Researcher: The target is a VOC domain-containing protein: MGLLHHIEIYVSDLKRSAEFWGWFLSELGYTPYQQWEEGCSWKLGDTYLVFVQAKEKHMDVPYHRCRVGLNHLAFHANSREQVDELTVKVRSKGMNVLYKEKHPFAGGENYYALFFEDPDRIKVELVAP
The starting minibinder is: QLDLSFLSPAEREMLRQIEARRDEGYEAAIQLLARVEASGEDFTPGSPAYKEFARIMARAAYSPEELAVIEKLREQ

The two are predicted to dock like this:
């Protein structure tokens, strides 16, 4: 099967990103997988996400989701209730919720989803069945 | 920033009221979850704290009139 095996994401501050992503991915059923000096990962089933500290020489141009490259990551939620719970928790952690005026229907009346920014302003989506 | 000129004054006032009500709801929910974490009380579906959370989210939910305005925003 051609499922994603892993994604590796460079981040500006690994400690900050690992704190957020470790929490967020654990809420979605991921568990810690790898850890080394410059990176760490979390795994769910046969797929894992890796976060690596960007080298100083590569930090002069910050990430921007509208440039060529990654626009966002999207995850399944188990229910609309989980979307609601995580929306509250994401806000309490100081992450920026996107499309607030349309939330949770920014993607349409039959598409119940949370959109927010991680610490590097990577767009993250969590969508209910 | 959204351009809201396509909405009537009444619709723009409704959006302001929606935003205020939702901000109040999310603040209440944040405080509830902080209490749950500090106390260790049960927060599984059906628990009193979870039912309180559900009531807060229900009060913040859109009315049918409000959903119609939200639909206009998506069409822009």
């Amino acid at each position: 099967m051609g499922l994603l095996h892993h994604i590796e994401i460079y981040v500006s501050d690994l400690k900050r990103s690992a704190e957020f992503w470790g929490w967020f991915l654990s809420e979605l059923g991921y568990t810690p997988y790898q850890q080394w000096e410059e990176g760490c990962s979390w795994k769910l089933g046969d797929t894992y996400l890796v976060f690596v500290q960007a080298k100083e020489k590569h930090m002069d141009v910050p990430y921007h989701r509208c440039r060529v490259g990654l626009n966002h990551l999207a995850f399944h939620a188990n229910s609309r209730e989980q979307v609601d719970e995580l929306t509250v928790k994401v806000r309490s952690k100081g992450m920026n919720v996107l499309y607030k005026e349309k939330h949770p229907f920014a993607g349409g009346e039959n598409y119940y989803a949370l959109f927010f920014e991680d610490p590097d302003r990577i767009k993250v989506e969590l969508v209910a069945p | 920033q959204l351009d809201l000129s396509f909405l009537s004054p009444a619709e723009r006032e409704m959006l302001r009221q929606i935003e205020a009500r939702r901000d109040e709801g999310y603040e209440a929910a944040i405080q509830l979850l902080a209490r749950v974490e500090a106390s260790g009380e049960d927060f599984t579906p059906g628990s009193p704290a979870y039912k309180e959370f559900a009531r807060i989210m229900a009060r913040a939910a859109y009315s049918p009139e409000e959903l119609a305005v939200i639909e206009k925003l998506r069409e822009q």

Modeller: All structures and binding effects here are computed estimates, untested by experiment.

Researcher: Do L to K at position 67 and I to L at position 70 impair binding?

Modeller: Yes, severely, in the prediction. In the binder's third helix, L67 rests on target F105 and I70 on target K102. The variant has no reliable bound arrangement. A charge may suit the aromatic F105 poorly, but either edit could be responsible.

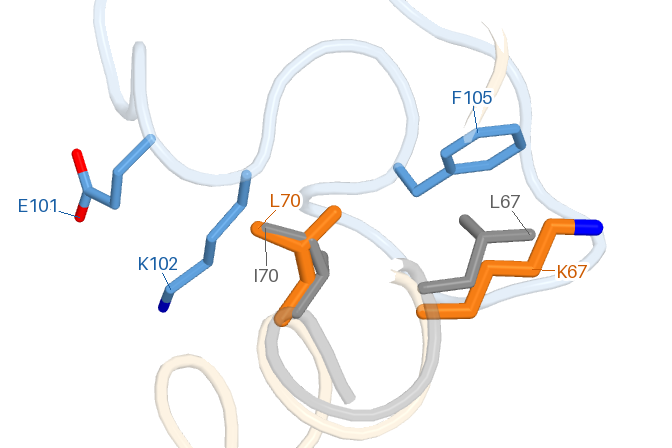
L67K and I70L near target E101, K102 and F105, with old side chains gray, new ones orange and target residues blue. In every panel, a dashed line is a polar contact in that particular model; the text goes by what most predictions agree on, which may be fewer bonds.

Researcher: What affinity change is expected for R to S at position 74?

Modeller: None to speak of, so the parent stays. This third-helix arginine lies against target G108, while serine only grazes target K102. Binder Y50 also stops packing on target E85. Neither lost contact seems essential here.

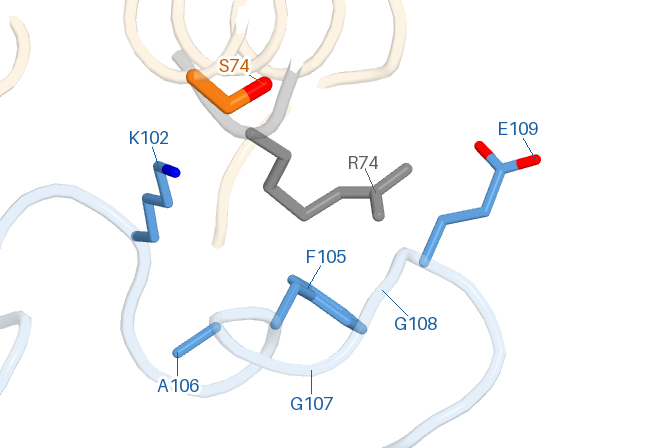
R74S beside target K102 and F105 through E109.

Researcher: Briefly: Y to Q at position 62 and binding?

Modeller: Predicted to impair it greatly. From a binder loop, Y62 hydrogen-bonds to the backbone of target E101 and H103 and packs against F105. With glutamine, no convincing complex emerges. Glutamine can also hydrogen-bond, so the ring's reach and surface probably matter.

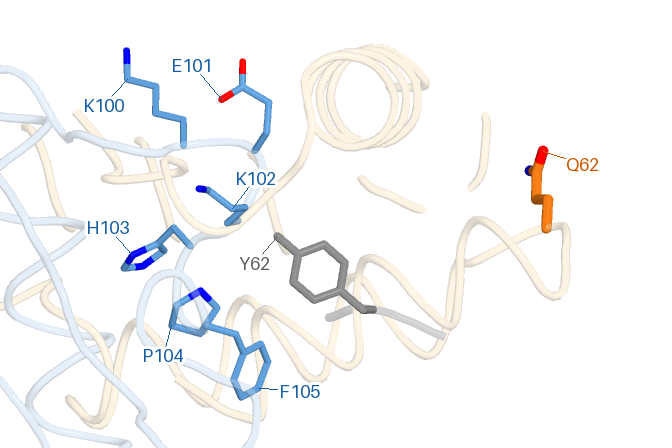
Y62Q, overlaid on the parent's pose, with target K100 through F105.

Researcher: I only want variants that improve binding. Does I to D at position 30 qualify?

Modeller: It doesn't; predicted binding falls sharply. I30, in the first helix, packs against target R91 and S92, and the variant finds no dependable placement. Despite the nearby arginine, this spot appears to favor a nonpolar side chain over a carboxylate, which is costly to strip of water.

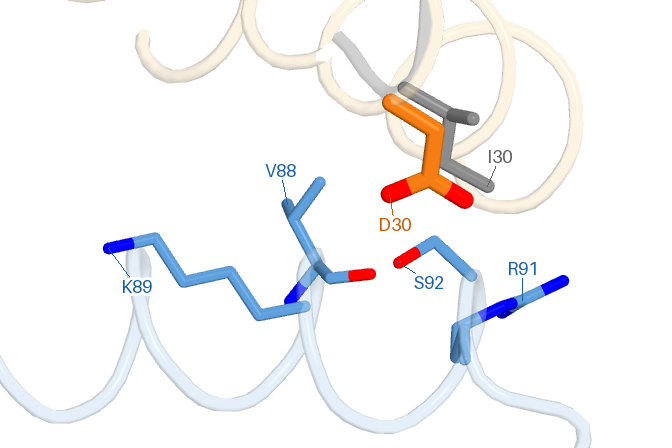
I30D, overlaid on the parent's pose, with target V88, K89, R91 and S92.

Researcher: How does A to K at position 54 look?

Modeller: Promising: modelled binding improves. The second-helix alanine makes no lasting target contact, whereas lysine reaches target E81 and forms a salt bridge, the likely source of the gain. Binder I30 also picks up target V88. This becomes the parent.

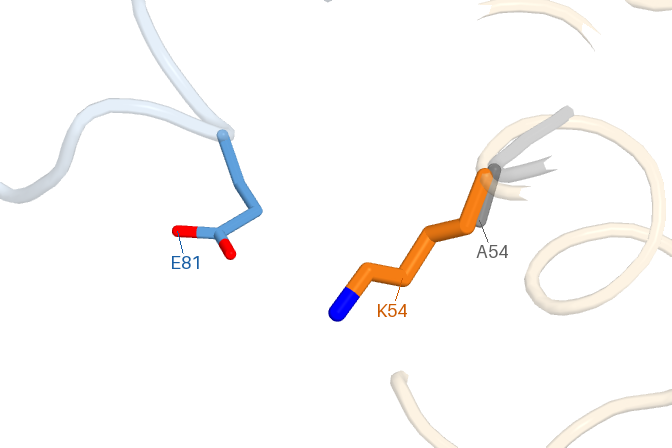
A54K with target E81.

Researcher: Do L to A at position 33 and K to Y at position 54 weaken binding?

Modeller: Yes, predicted binding is far weaker, with no trustworthy complex. First-helix L33 covers target V88 and K89, which alanine is probably too short to do, and tyrosine cannot keep the salt bridge to E81. Their shares of the loss are unresolved.

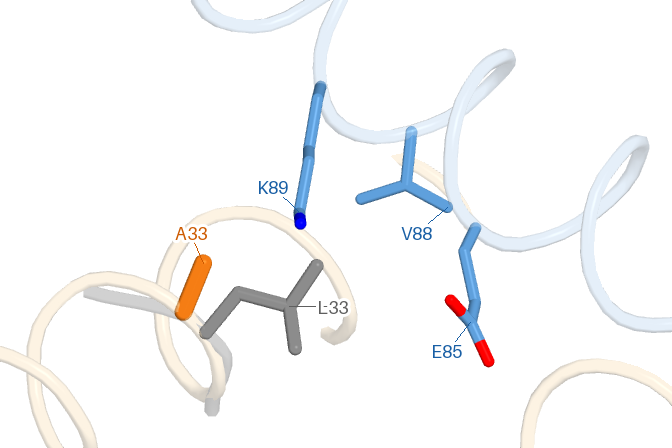
L33A, overlaid on the parent's pose, with target E85, V88 and K89.

Researcher: What is the expected affinity change for L to M at position 67?

Modeller: Essentially none, and the parent stands. Methionine, also nonpolar, keeps leucine's contact with target F105 and adds E109. Binder R22 shifts its backbone hydrogen bond from target H103 to K100, while binder Y26 and R74 gain target H103 and A106, respectively. Extra contacts need not mean tighter binding.

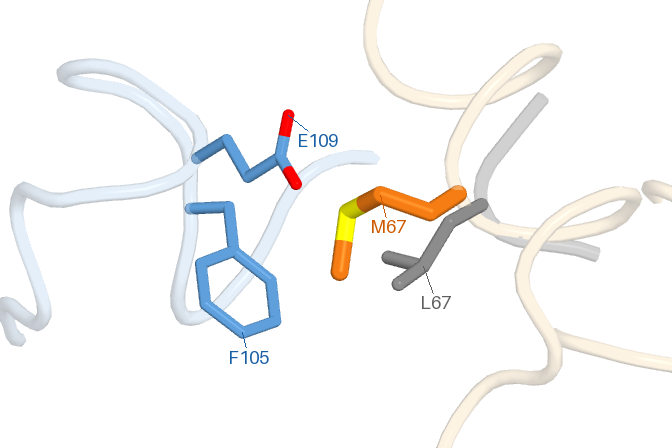
L67M with target F105 and E109.

Researcher: And L to M at position 67 together with V to L at position 69?

Modeller: That improves predicted binding, and both edits carry forward. M67 again meets target F105 and E109, while binder I30 gains packing on target R91, and binder K54 on E81. Since methionine alone is neutral, L69 seems to matter, yet neither residue at 69 steadily touches the target. Leucine's greater preference for helices might stabilize the third helix.

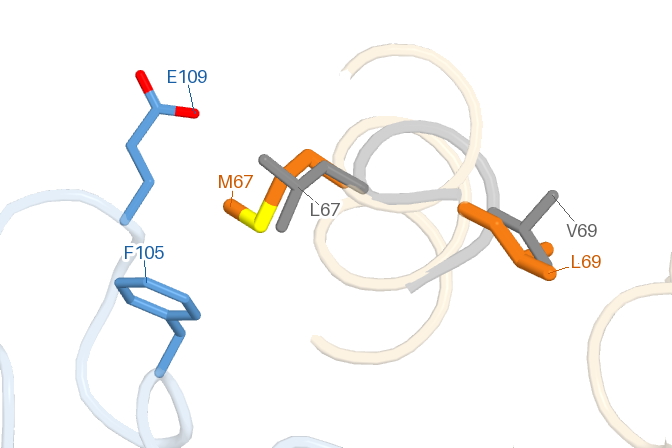
L67M and V69L, with target F105 and E109.

Researcher: Do L to R at position 2 and A to I at position 60 qualify as an improvement?

Modeller: They do; computed binding rises, making this the parent. In the binder's opening loop, leucine packs on target E101, which arginine only brushes. Second-helix position 60 has no persistent target contact before or after, and binder Y26 loses a hydrogen bond to target H103. The contacts don't explain the gain, and neither edit can be singled out.

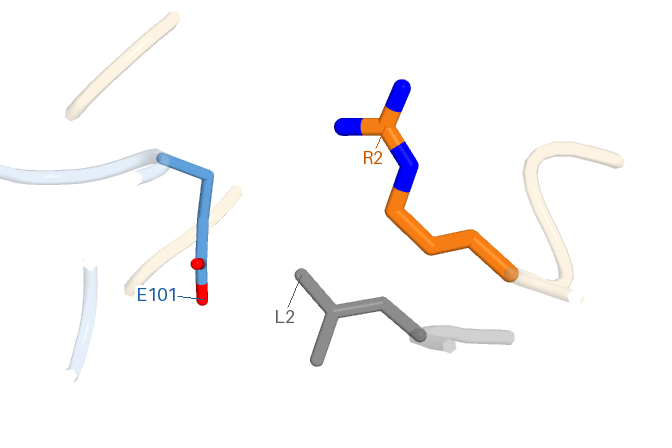
L2R with target E101.

Researcher: How do R to K at position 2 and F to L at position 53 look?

Modeller: Poor; modelled binding deteriorates greatly. Lysine gives up the faint contact with target E101. Second-helix F53 spans target D84, E85 and V88, but leucine retains only E85, which binder F43 now also touches. Losing the ring's broad coverage is the likelier cause, though it isn't isolated.

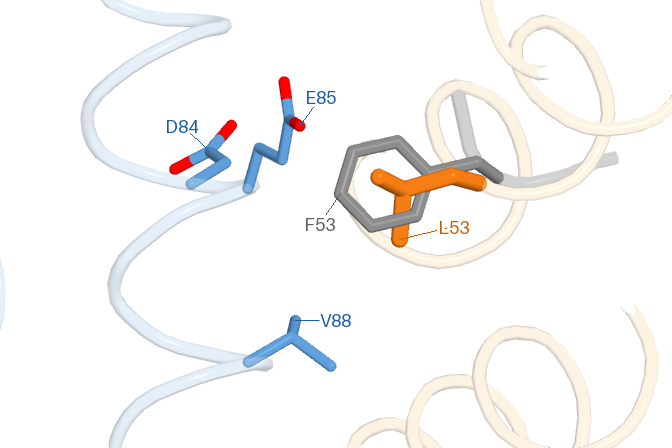
F53L with target D84, E85 and V88.

Researcher: Do F to I at position 53 and R to H at position 74 impair binding?

Modeller: Yes, heavily, by prediction, leaving no credible complex. Isoleucine removes that same ring. In this parent, R74 packs on target K102 and G108 and hydrogen-bonds to the A106 backbone, a reach histidine probably lacks. Serine's earlier tolerance at 74 points toward position 53, although that parent differs.

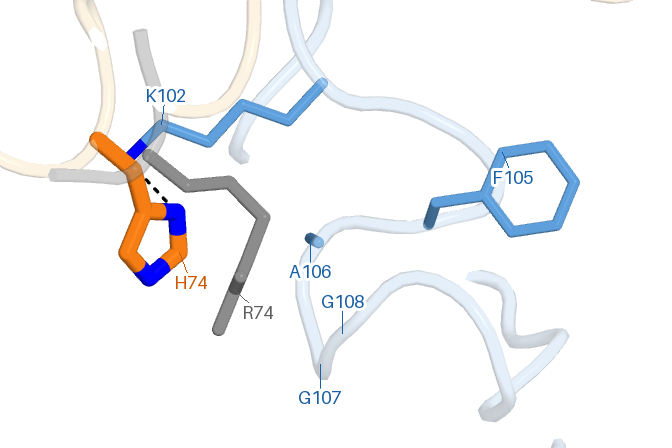
R74H, with target K102 and F105 through G108.

Researcher: What should I expect from K to H at position 54 with R to W at position 74?

Modeller: A large decrease in predicted affinity. Histidine still touches target E81 but, being mostly uncharged, forms no salt bridge. Tryptophan lies against target Y99 and K102, abandoning G108 and the A106 hydrogen bond. Binder M57 gains target V88, apparently without compensating. Either edit could contribute.

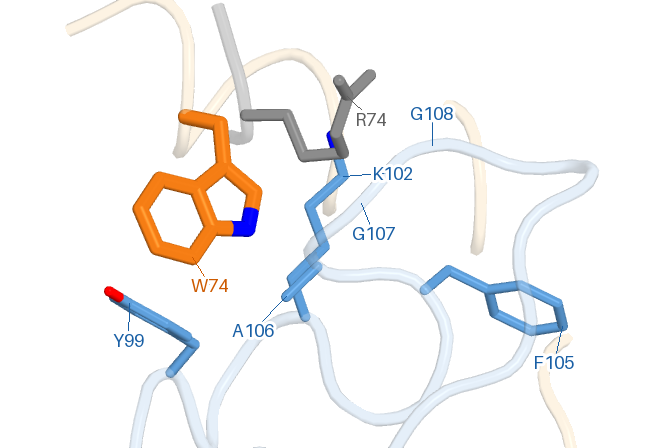
R74W, with target Y99, K102 and F105 through G108.

Researcher: Briefly: M to S at position 57?

Modeller: Much weaker computed binding. Second-helix methionine packs against target D84, and serine hardly reaches it. Even the loss of a like-charge pairing between binder E71 and target E109 brings no rescue. Side-chain length probably matters here.

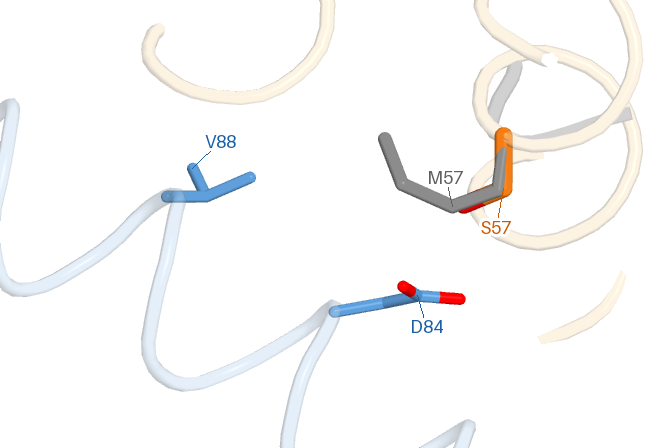
M57S with target D84 and V88.

Researcher: Would Y to D at position 26 with M to I at position 67 qualify as better?

Modeller: No; predicted binding drops steeply, and the binder's placement becomes uncertain. First-helix Y26 covers target T87, V88 and R91, and aspartate replaces that broad ring with a small charge. Branched isoleucine might also fit target F105 less well than methionine. The effects can't be separated.

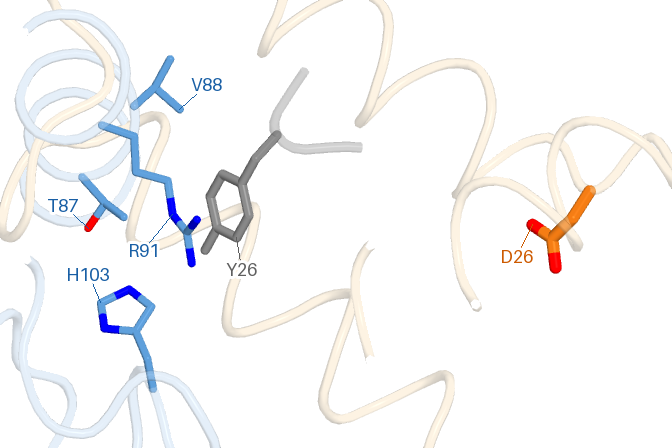
Y26D, overlaid on the parent's pose, with target T87, V88, R91 and H103.

Researcher: How do Y to H at position 50 and M to K at position 57 look?

Modeller: Unfavorable; modelled binding declines. Second-helix Y50 hydrogen-bonds to target E85, while histidine bonds to E81 instead. Lysine keeps methionine's packing on target D84 and adds a salt bridge to it. A new charge pair evidently guarantees nothing, though the cost could lie with either edit.

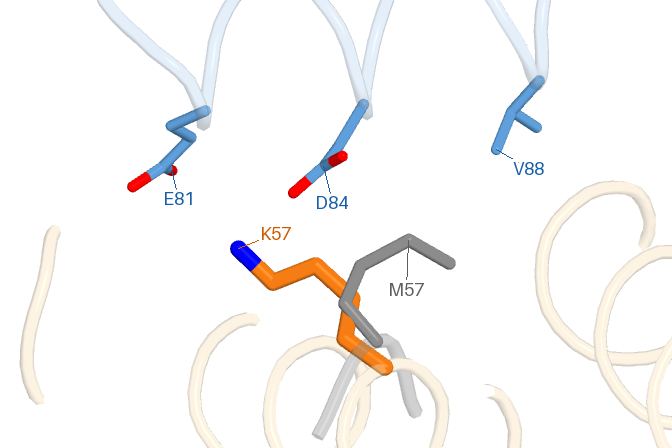
M57K with target E81, D84 and V88.

Researcher: Do F to N at position 53 and R to F at position 74 impair binding?

Modeller: Yes, the predicted loss is large. Asparagine loses the hold on target D84, E85 and V88, and binder L33 slips off V88 too. Phenylalanine at 74 packs on target K102, F105, G108 and E109 but lacks the A106 hydrogen bond. Every replacement of F53 accompanies a large loss, suggesting its ring matters, though each comes with another edit.

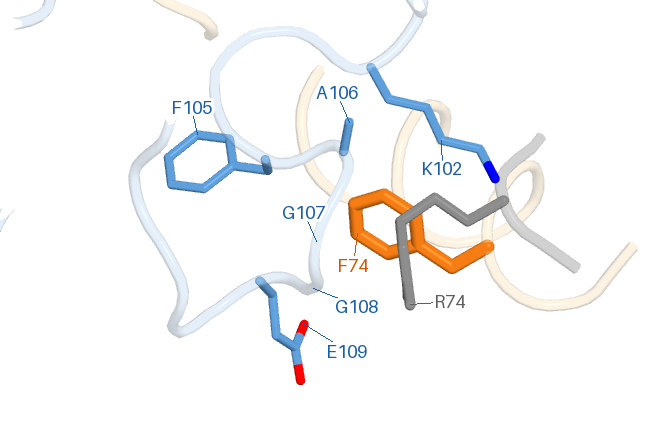
R74F with target K102 and F105 through E109.

Researcher: Which design comes out best?

Modeller: The one carrying R2, K54, I60, M67 and L69, predicted to bind far better than the start, with a confidently modelled interface.
Its sequence is: QRDLSFLSPAEREMLRQIEARRDEGYEAAIQLLARVEASGEDFTPGSPAYKEFKRIMARIAYSPEEMALIEKLREQ

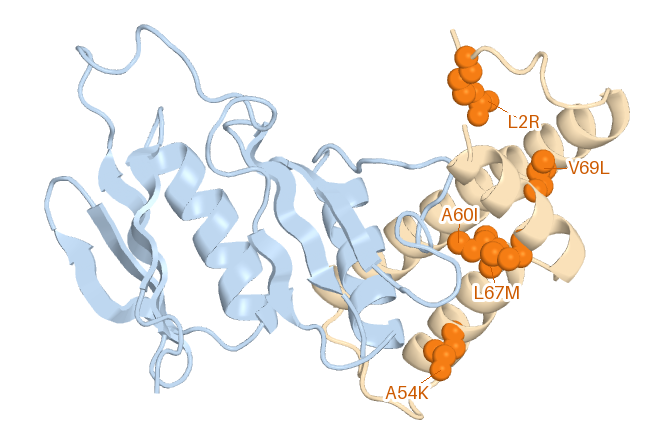
The final complex, with target pale blue, binder pale orange and side chains changed from the start as orange spheres.

Researcher: What does this target want from a binder?

Modeller: The predictions favor broad, largely nonpolar coverage of the target helix around V88: aromatic rings at binder positions 26 and 53, aliphatic side chains at 30 and 33, and methionine at 57 against target D84. Alongside, they favor lysine at binder 54 for target E81 and retaining tyrosine at 50 for E85. Against the target loop, they favor tyrosine at binder 62 and leucine or methionine at 67, both meeting F105.

The clearest things to avoid, each shown by a single edit, are aspartate at 30, glutamine at 62 and serine at 57. Paired edits caution more tentatively against shrinking 26, 33 or 53, losing the charge at 54, or putting a charge at 67 or a ring at 74.